Student: The target is an RNA polymerase sigma factor from Oscillospiraceae, and the design is a minibinder.

Target sequence: MEDSKIIELYESRDQQAISQSDMKYGGYCYSVGYNILGVREDTEECVNETWLRAWNSIPPQKPRMLSAFFGRITRNIAFDRYRASKAAKRGKGEIAAVLEELDECIPDNDTTESLCDGRHLEGLINEFLGELQERDRNIFLQRYWFAVPIKEISKKYAMNLNTVKASLFRSRNKLKALLEKEGVLL

Starting design: SNADEVFDRAYDLLMDYAYMGNEDALDEFIELAAEYYGVDADRLRLIINSLPDQVENEDPDMSEDEKKMRLAKYLRMLLIIIVALSPR

This is the structural model for those sequences.
Amino acid sequence: MEDSKIIELYESRDQQAISQSDMKYGGYCYSVGYNILGVREDTEECVNETWLRAWNSIPPQKPRMLSAFFGRITRNIAFDRYRASKAAKRGKGEIAAVLEELDECIPDNDTTESLCDGRHLEGLINEFLGELQERDRNIFLQRYWFAVPIKEISKKYAMNLNTVKASLFRSRNKLKALLEKEGVLL
Amino acid sequence: SNADEVFDRAYDLLMDYAYMGNEDALDEFIELAAEYYGVDADRLRLIINSLPDQVENEDPDMSEDEKKMRLAKYLRMLLIIIVALSPR
């Protein structure tokens, strides 16, 4: 179903809006939520809450791209739930889950066509992440892997906004230096 | 900030392309990356167009959902590299 027709269902208060959203975007929202929460049941609850929030937001909101709209809602819910669960799970937190996802593709030292080879680029990014101190790595992943807003990162780590920006700037410069050393060009 | 807004939009466009197959989102991403990050549009399109075949060749037995997640992973890595190499 086209996005415009799904939006019409929301605007007419037709509950088929939810089923059509889940059919088209449920898999996407699940992937977004799972990248933050790492647990199937929690992610499924997050996706269900996404539809409820969308139902209460349209109208009056008029999303230009439903994938972006639903994705932002799902990320915000997942991040809030992740923070709320911190006392029970955390000491071992989200960084372990993210590194596990990245580490599944262990780098190979002998790669051909490095500029177009996703496995080689993955190896370089994993090397870069391994060189960061834990706080800087977590901040970098939150911002650039999970697209968490800088203001939320600042709140999470009890750091002022400029300190978070400085961490990201230093980490980006380290990655740039590694990429330039390896001859990566875009 | 403008850099933050551009990153968030670029990220959303790539995820829409990866999961929804939205070719217009890919076109908009390439235009945005060329304008803001200074990347060569033709080279960027060539790199991105090669990724689905790379994913398929890595494990032909993957489900369609697993292929989309793998493609989205590579696109996030590519965006991270674009941001790091950008003069901005």

How does it sit?

Tutor: Binder helix 1 pairs acidic side chains with target Arg72, Arg75 and Arg143. Helix 4 lays hydrophobic residues against target Ile125, Tyr144, Trp145 and Leu179, with helix 3 adding contacts. All structures and outcomes here come from computation, not experiment. Each trial mutates the incumbent, the best binder so far.

Student: The first trial is Phe7→Leu/Arg76→Tyr. In helix 1, Phe7 rests on target Arg143, Tyr144 and Ala147; in helix 4, Arg76 touches target Trp145 and pairs with Glu101.

Tutor: It underperforms in silico. Leu7 keeps only Tyr144, and Tyr76 trades the salt bridge for a hydrogen bond to Trp145's backbone. Either loss could matter.

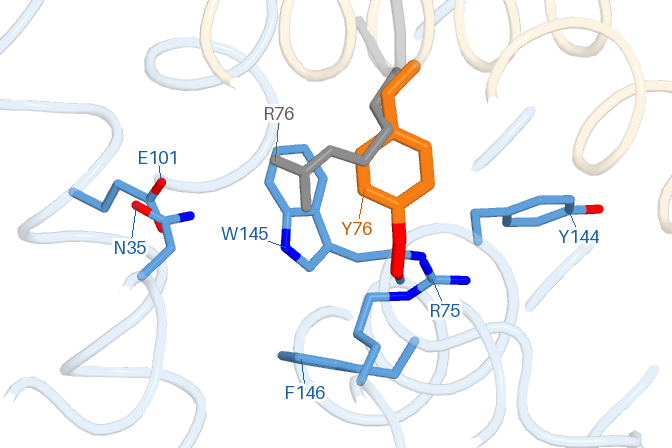
Arg76→Tyr near target Glu101 and Trp145, with the old side chain gray, the new orange and target residues blue. Dashes in these pictures mark polar contacts in a single prediction; the text goes by what most predictions agree on, which may be fewer bonds.

Student: What about Met77→His/Ser86→Asp? Met77, in helix 4, contacts target Glu122, Ile125 and Trp145; loop residue Ser86 has no steady partner.

Tutor: Predicted binding is about unchanged. His77 keeps the same neighbors and Asp86 stays unengaged, so the site apparently tolerates a small polar ring.

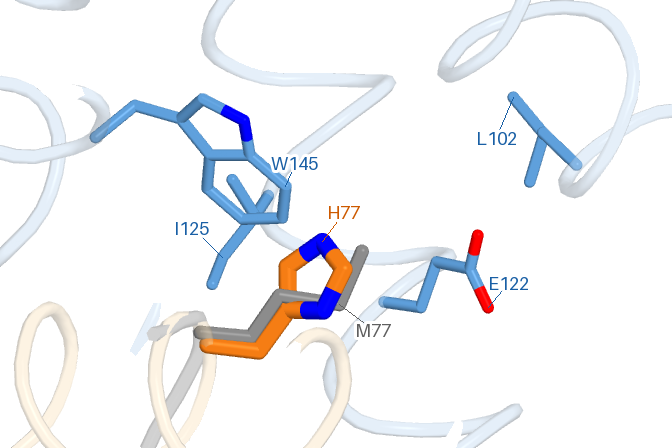
Met77→His among target Glu122, Ile125 and Trp145.

Student: And Asn22→Ser/Met77→Leu, changing that methionine and a loop residue with no lasting target contact?

Tutor: This outperforms in silico and becomes the incumbent. Leu77 adds target Leu121, while binder Ile47 and Ile81 gain target Leu115. Branched leucine may fit this greasy patch more snugly, though Ser22, still unengaged, could contribute.

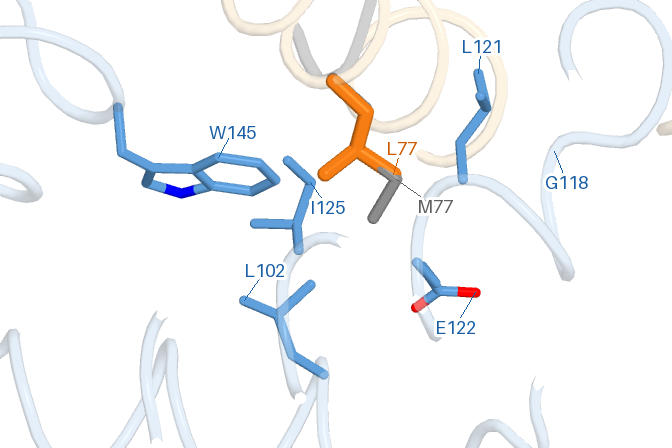
Met77→Leu beside target Leu121, Ile125 and Trp145.

Student: Next is Asp8→Glu/Ile81→Tyr. Asp8, in helix 1, pairs with target Arg143; Ile81, in helix 4, meets target Leu115, Leu121 and Leu179.

Tutor: Affinity is expected to stay similar. Glu8 preserves the salt bridge. Tyr81 also reaches target Ile125 and Leu175 and forms backbone hydrogen bonds, so extra contacts need not bring a gain.

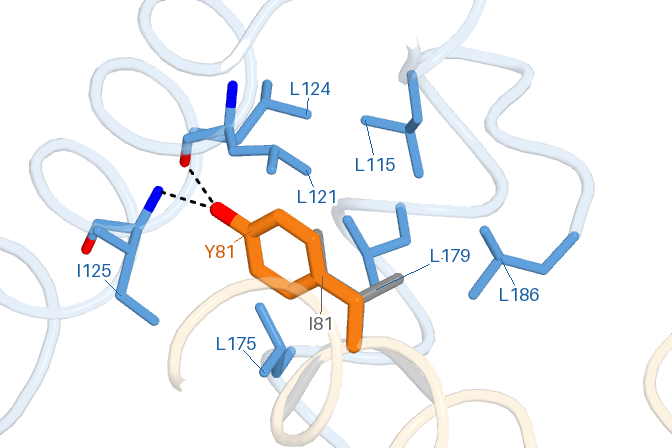
Ile81→Tyr among target Leu115, Leu121, Ile125 and Leu179.

Student: Ser22→Asn/Met62→Leu alters loop residues that have no steady hold on the target. Does it matter?

Tutor: It is expected to hurt. Neither replacement engages the target. Binder Gln54 loses its packing on target Asp117, but the contacts offer no clear explanation.

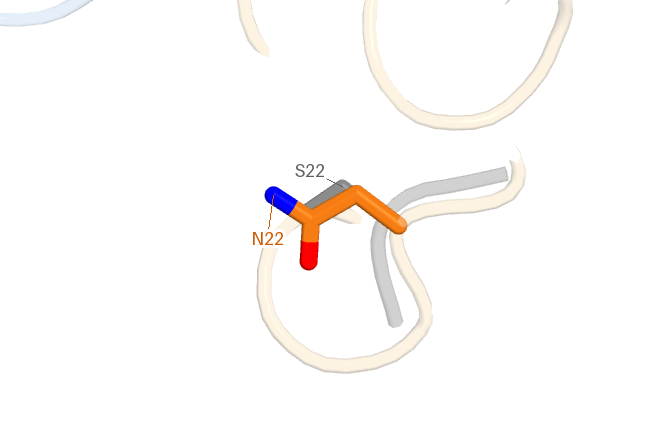
Ser22→Asn, with no target residue near enough to draw.

Student: Consider Glu58→Lys/Ala84→Glu. Glu58, in helix 3, grazes target Arg119; Ala84, in helix 4, sits against target Leu175.

Tutor: The variant is predicted to bind more weakly. Lys58 puts positive charge beside Arg119. Glu84 pairs with target Arg172 but also presses on Leu175 and Leu179, so repulsion or crowding may outweigh that salt bridge.

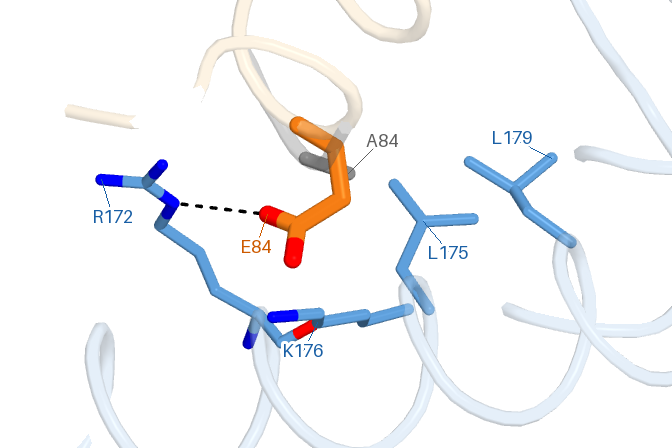
Ala84→Glu near target Arg172, Leu175 and Leu179.

Student: How does Phe7→Gln/Asp12→Asn fare? Phe7 covers target Arg143, Tyr144 and Ala147, while Asp12, also in helix 1, touches target Ala68 and pairs with Arg72.

Tutor: It is expected to reduce affinity sharply. Gln7 retains only Tyr144, and neutral Asn12 merely brushes target Arg75. Helix 1 probably suffers from losing both aromatic packing and a charge pair.

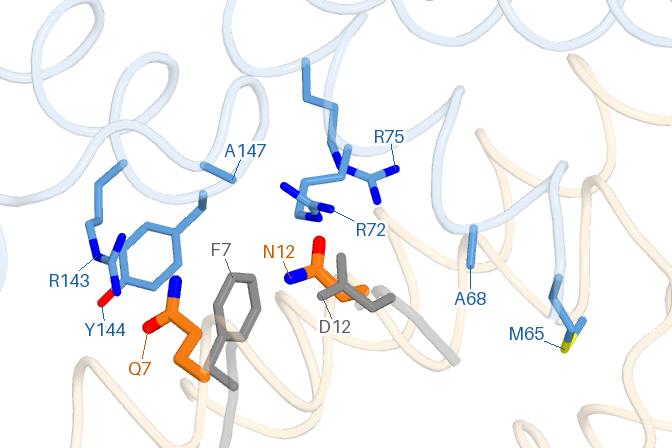
Phe7→Gln/Asp12→Asn near target Arg72, Arg75, Arg143 and Tyr144.

Student: Then Tyr11→Glu/Ile80→Met. Tyr11, in helix 1, contacts target Arg75, Trp145 and Ala147, hydrogen-bonding to Trp145's backbone. Ile80, in helix 4, meets target Phe140 and Tyr144.

Tutor: It performs about equally in silico. Glu11 gives up Trp145 for a salt bridge with Arg75, and Met80 adds target Ile125 and Trp145. Gains and losses may cancel.

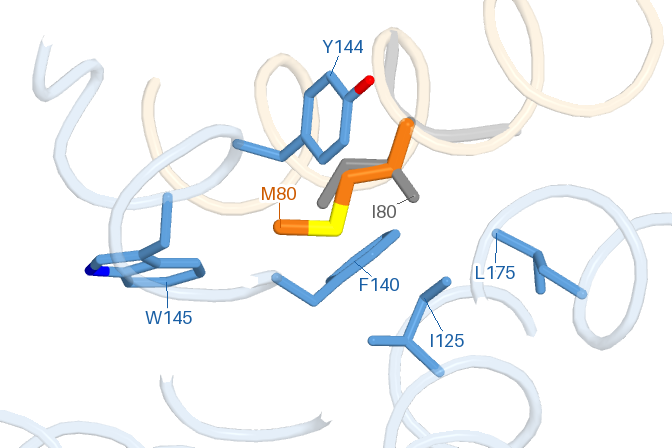
Ile80→Met among target Ile125, Phe140, Tyr144 and Trp145.

Student: With Ile80 on those aromatic rings and Ala84 on target Leu175, what does Ile80→Ser/Ala84→Val do?

Tutor: Weaker binding is predicted. Ser80 loses Phe140 and scarcely reaches Tyr144, while Val84 extends to target Arg172 and Lys176. Position 80 probably needs hydrophobic bulk, and 84 may have little room.

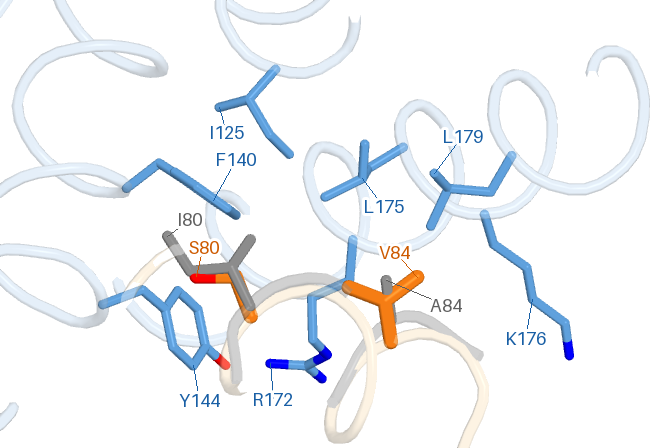
Ile80→Ser/Ala84→Val near target Phe140, Tyr144 and Leu175.

Student: Now Asn2→Leu/Arg43→Tyr. Asn2, in helix 1, lacks a steady partner. Arg43, in helix 3, lies on target Leu186 and hydrogen-bonds to Leu185's backbone.

Tutor: Tighter binding is predicted, making this the incumbent. Tyr43 keeps Leu186 without the hydrogen bond, and Leu2 stays unengaged. A large ring may suit leucine better than a charged chain does, but neither mutation is isolated.

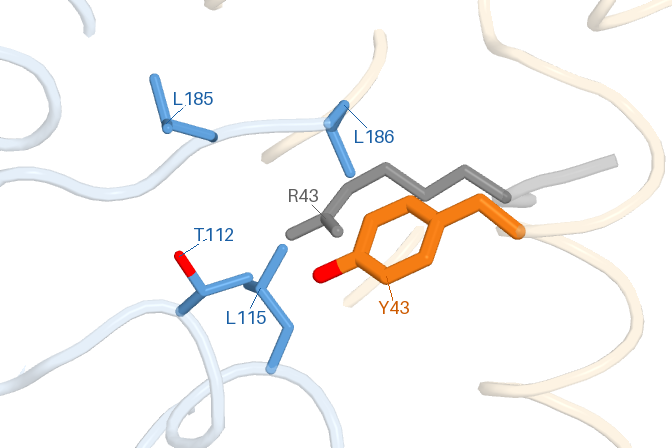
Arg43→Tyr beside target Leu185 and Leu186.

Student: What of Phe7→Tyr/Tyr43→His? Phe7 still spans target Arg143, Tyr144 and Ala147, and Tyr43 leans on target Leu186.

Tutor: The pair underperforms in silico. Tyr7 hydrogen-bonds to Tyr144's backbone but, like leucine and glutamine, loses Arg143 and Ala147. His43 keeps Leu186, perhaps covering it less well.

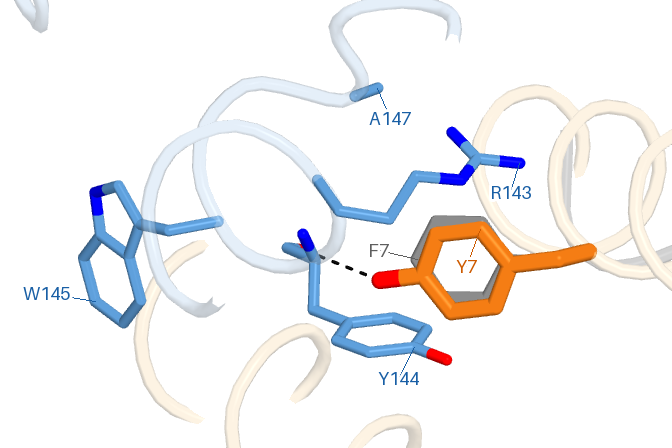
Phe7→Tyr near target Arg143, Tyr144 and Ala147.

Student: Take Asp16→Phe/Arg76→Tyr. Asp16, in helix 1, touches target Met65 and hydrogen-bonds to Ser67; Arg76 now rests just on target Trp145.

Tutor: That is expected to hurt badly. Phe16 reaches target Tyr25 and Tyr28 but forfeits the hydrogen bond. Tyr76 keeps Trp145, while binder Tyr11 stops packing on it. The new rings may displace helix 1.

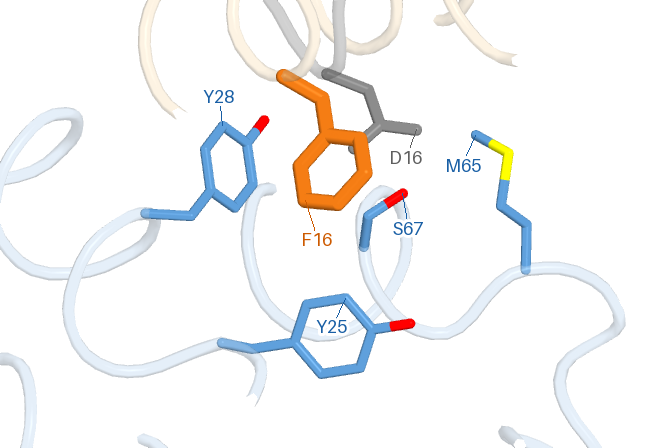
Asp16→Phe among target Tyr25, Tyr28, Met65 and Ser67.

Student: And Asp12→Pro/Ala84→Arg? Asp12 pairs with target Arg72 and Arg75, and Ala84 touches target Leu175.

Tutor: It underperforms severely in silico, with no reliable placement from which to read contacts. Proline removes the charge and could distort helix 1; arginine may clash near target Arg172 and Lys176.

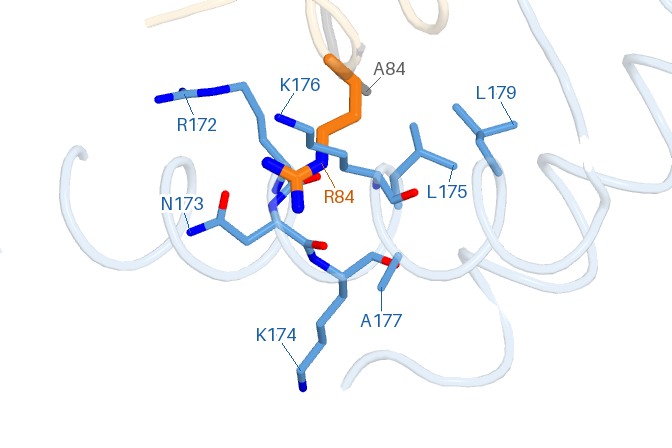
Ala84→Arg near target Arg172, Leu175 and Lys176, overlaid on the earlier design's pose.

Student: Arg9→Lys/Met20→Ala changes helix 1, where Arg9 lies near the like-charged target Arg64 and Met20 nestles against target Tyr25 and Tyr28.

Tutor: Reduced affinity is expected. Lys9 has no steady contact, and Ala20 only skims target Asp3, Lys24 and Tyr25. Lost packing on the tyrosines plausibly outweighs any eased repulsion.

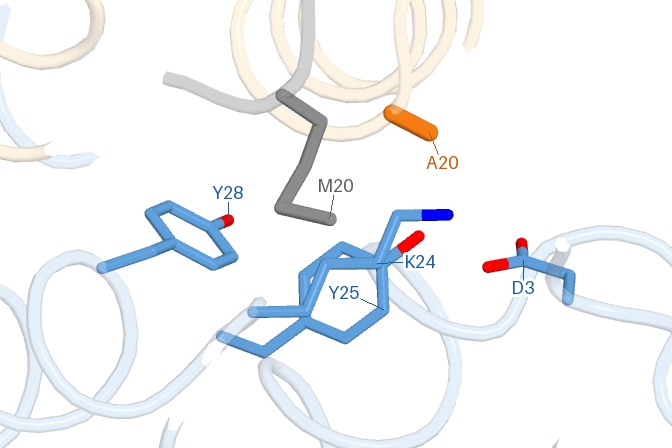
Met20→Ala near target Lys24, Tyr25 and Tyr28.

Student: How about Asp16→Leu/Arg76→Asn, with Asp16 bonded to target Ser67 and Arg76 against target Trp145?

Tutor: It is predicted to bind more weakly. Leu16 adds target Tyr28 and Ala68, and Asn76 hydrogen-bonds to target Tyr144's backbone. Yet the Ser67 bond and binder Tyr11's packing on Trp145 disappear again, suggesting they matter.

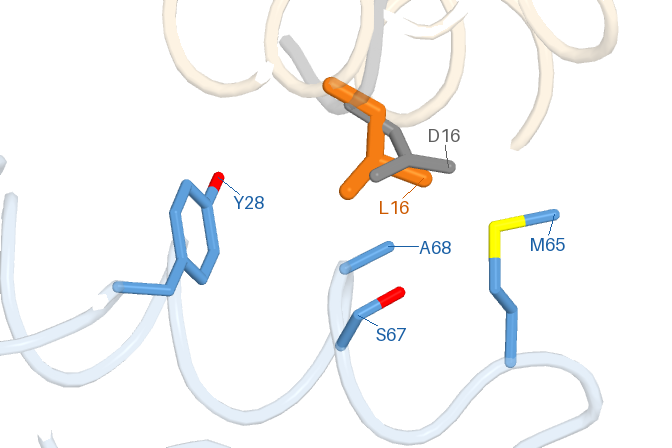
Asp16→Leu among target Tyr28, Met65, Ser67 and Ala68.

Student: Next, Asp8→Tyr/Asp65→Asn. Asp8 pairs with target Arg143, and Asp65, in helix 4, lightly touches target Ser31.

Tutor: A large drop in affinity is predicted. Tyr8 contacts target Ala147 and Pro149 instead, Asn65 has no steady partner, and binder Asp4 loses its backbone hydrogen bond to Arg143. Since glutamate is tolerated at 8, the missing charge is a likely cause.

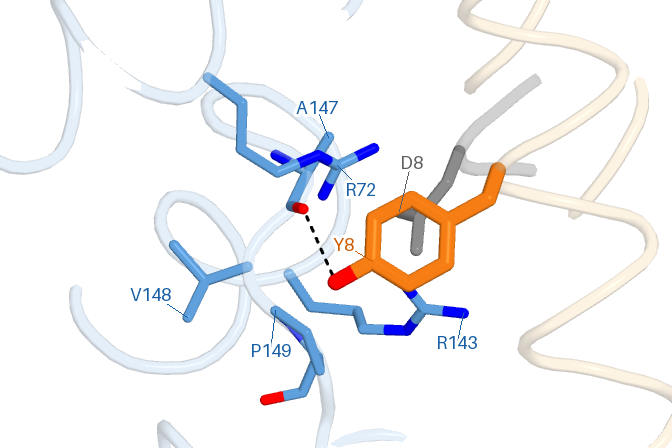
Asp8→Tyr near target Arg143, Ala147 and Pro149.

Student: What about Leu77→Trp/Leu78→Ile in helix 4? Leu77 contacts target Leu121, Glu122, Ile125 and Trp145; Leu78 just grazes Leu121.

Tutor: It is expected to hurt. Trp77 exchanges Leu121 for target Leu102, Ile78 brushes target Leu186, and binder Ile47 loses target Leu115. Tryptophan may be too bulky here.

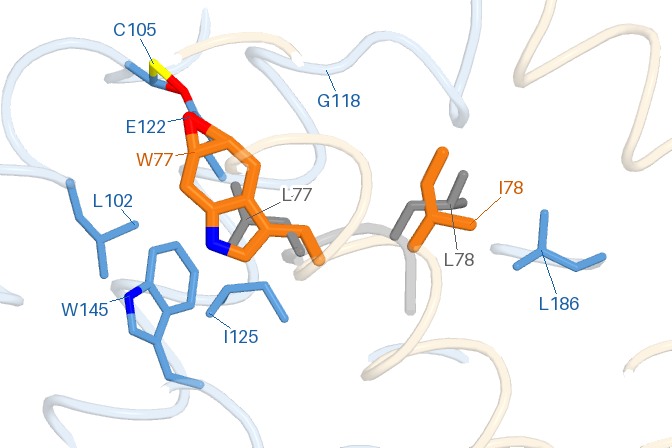
Leu77→Trp/Leu78→Ile near target Leu102, Ile125, Trp145 and Leu186.

Student: Which design comes out best overall?

Tutor: The one carrying Asn2→Leu/Asn22→Ser/Arg43→Tyr/Met77→Leu. It is predicted to bind far more tightly than the start, with a confidently modelled interface.

Final design: SLADEVFDRAYDLLMDYAYMGSEDALDEFIELAAEYYGVDADYLRLIINSLPDQVENEDPDMSEDEKKMRLAKYLRLLLIIIVALSPR

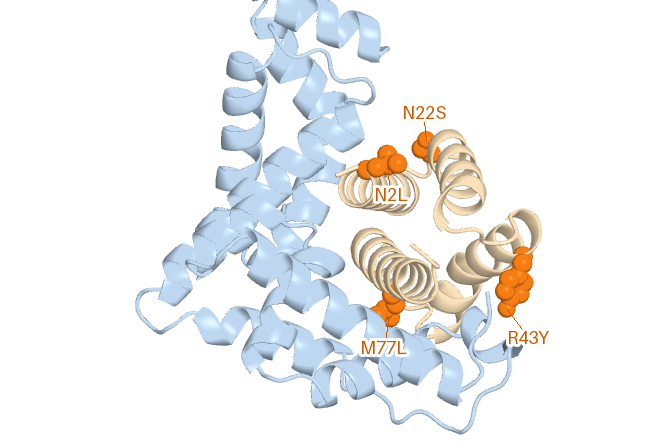
The final complex, target pale blue and binder pale orange, with side chains that differ from the start as orange spheres.

Student: So what does this target want?

Tutor: With mutations always paired, single-position lessons remain inferences. On binder helix 1, the predictions favor acids at 8 and 12 facing target Arg143, Arg72 and Arg75, phenylalanine at 7, aspartate at 16 for target Ser67, and methionine at 20 against the target's tyrosines.

On helix 4, they favor arginine at 76, leucine at 77, sizable hydrophobic residues at 80 and 81, and alanine at 84. On helix 3, tyrosine at 43 suits target Leu186.

They disfavor removing those acids, shrinking 20 or 80, enlarging 84, tryptophan at 77, and positive charge near target Arg119.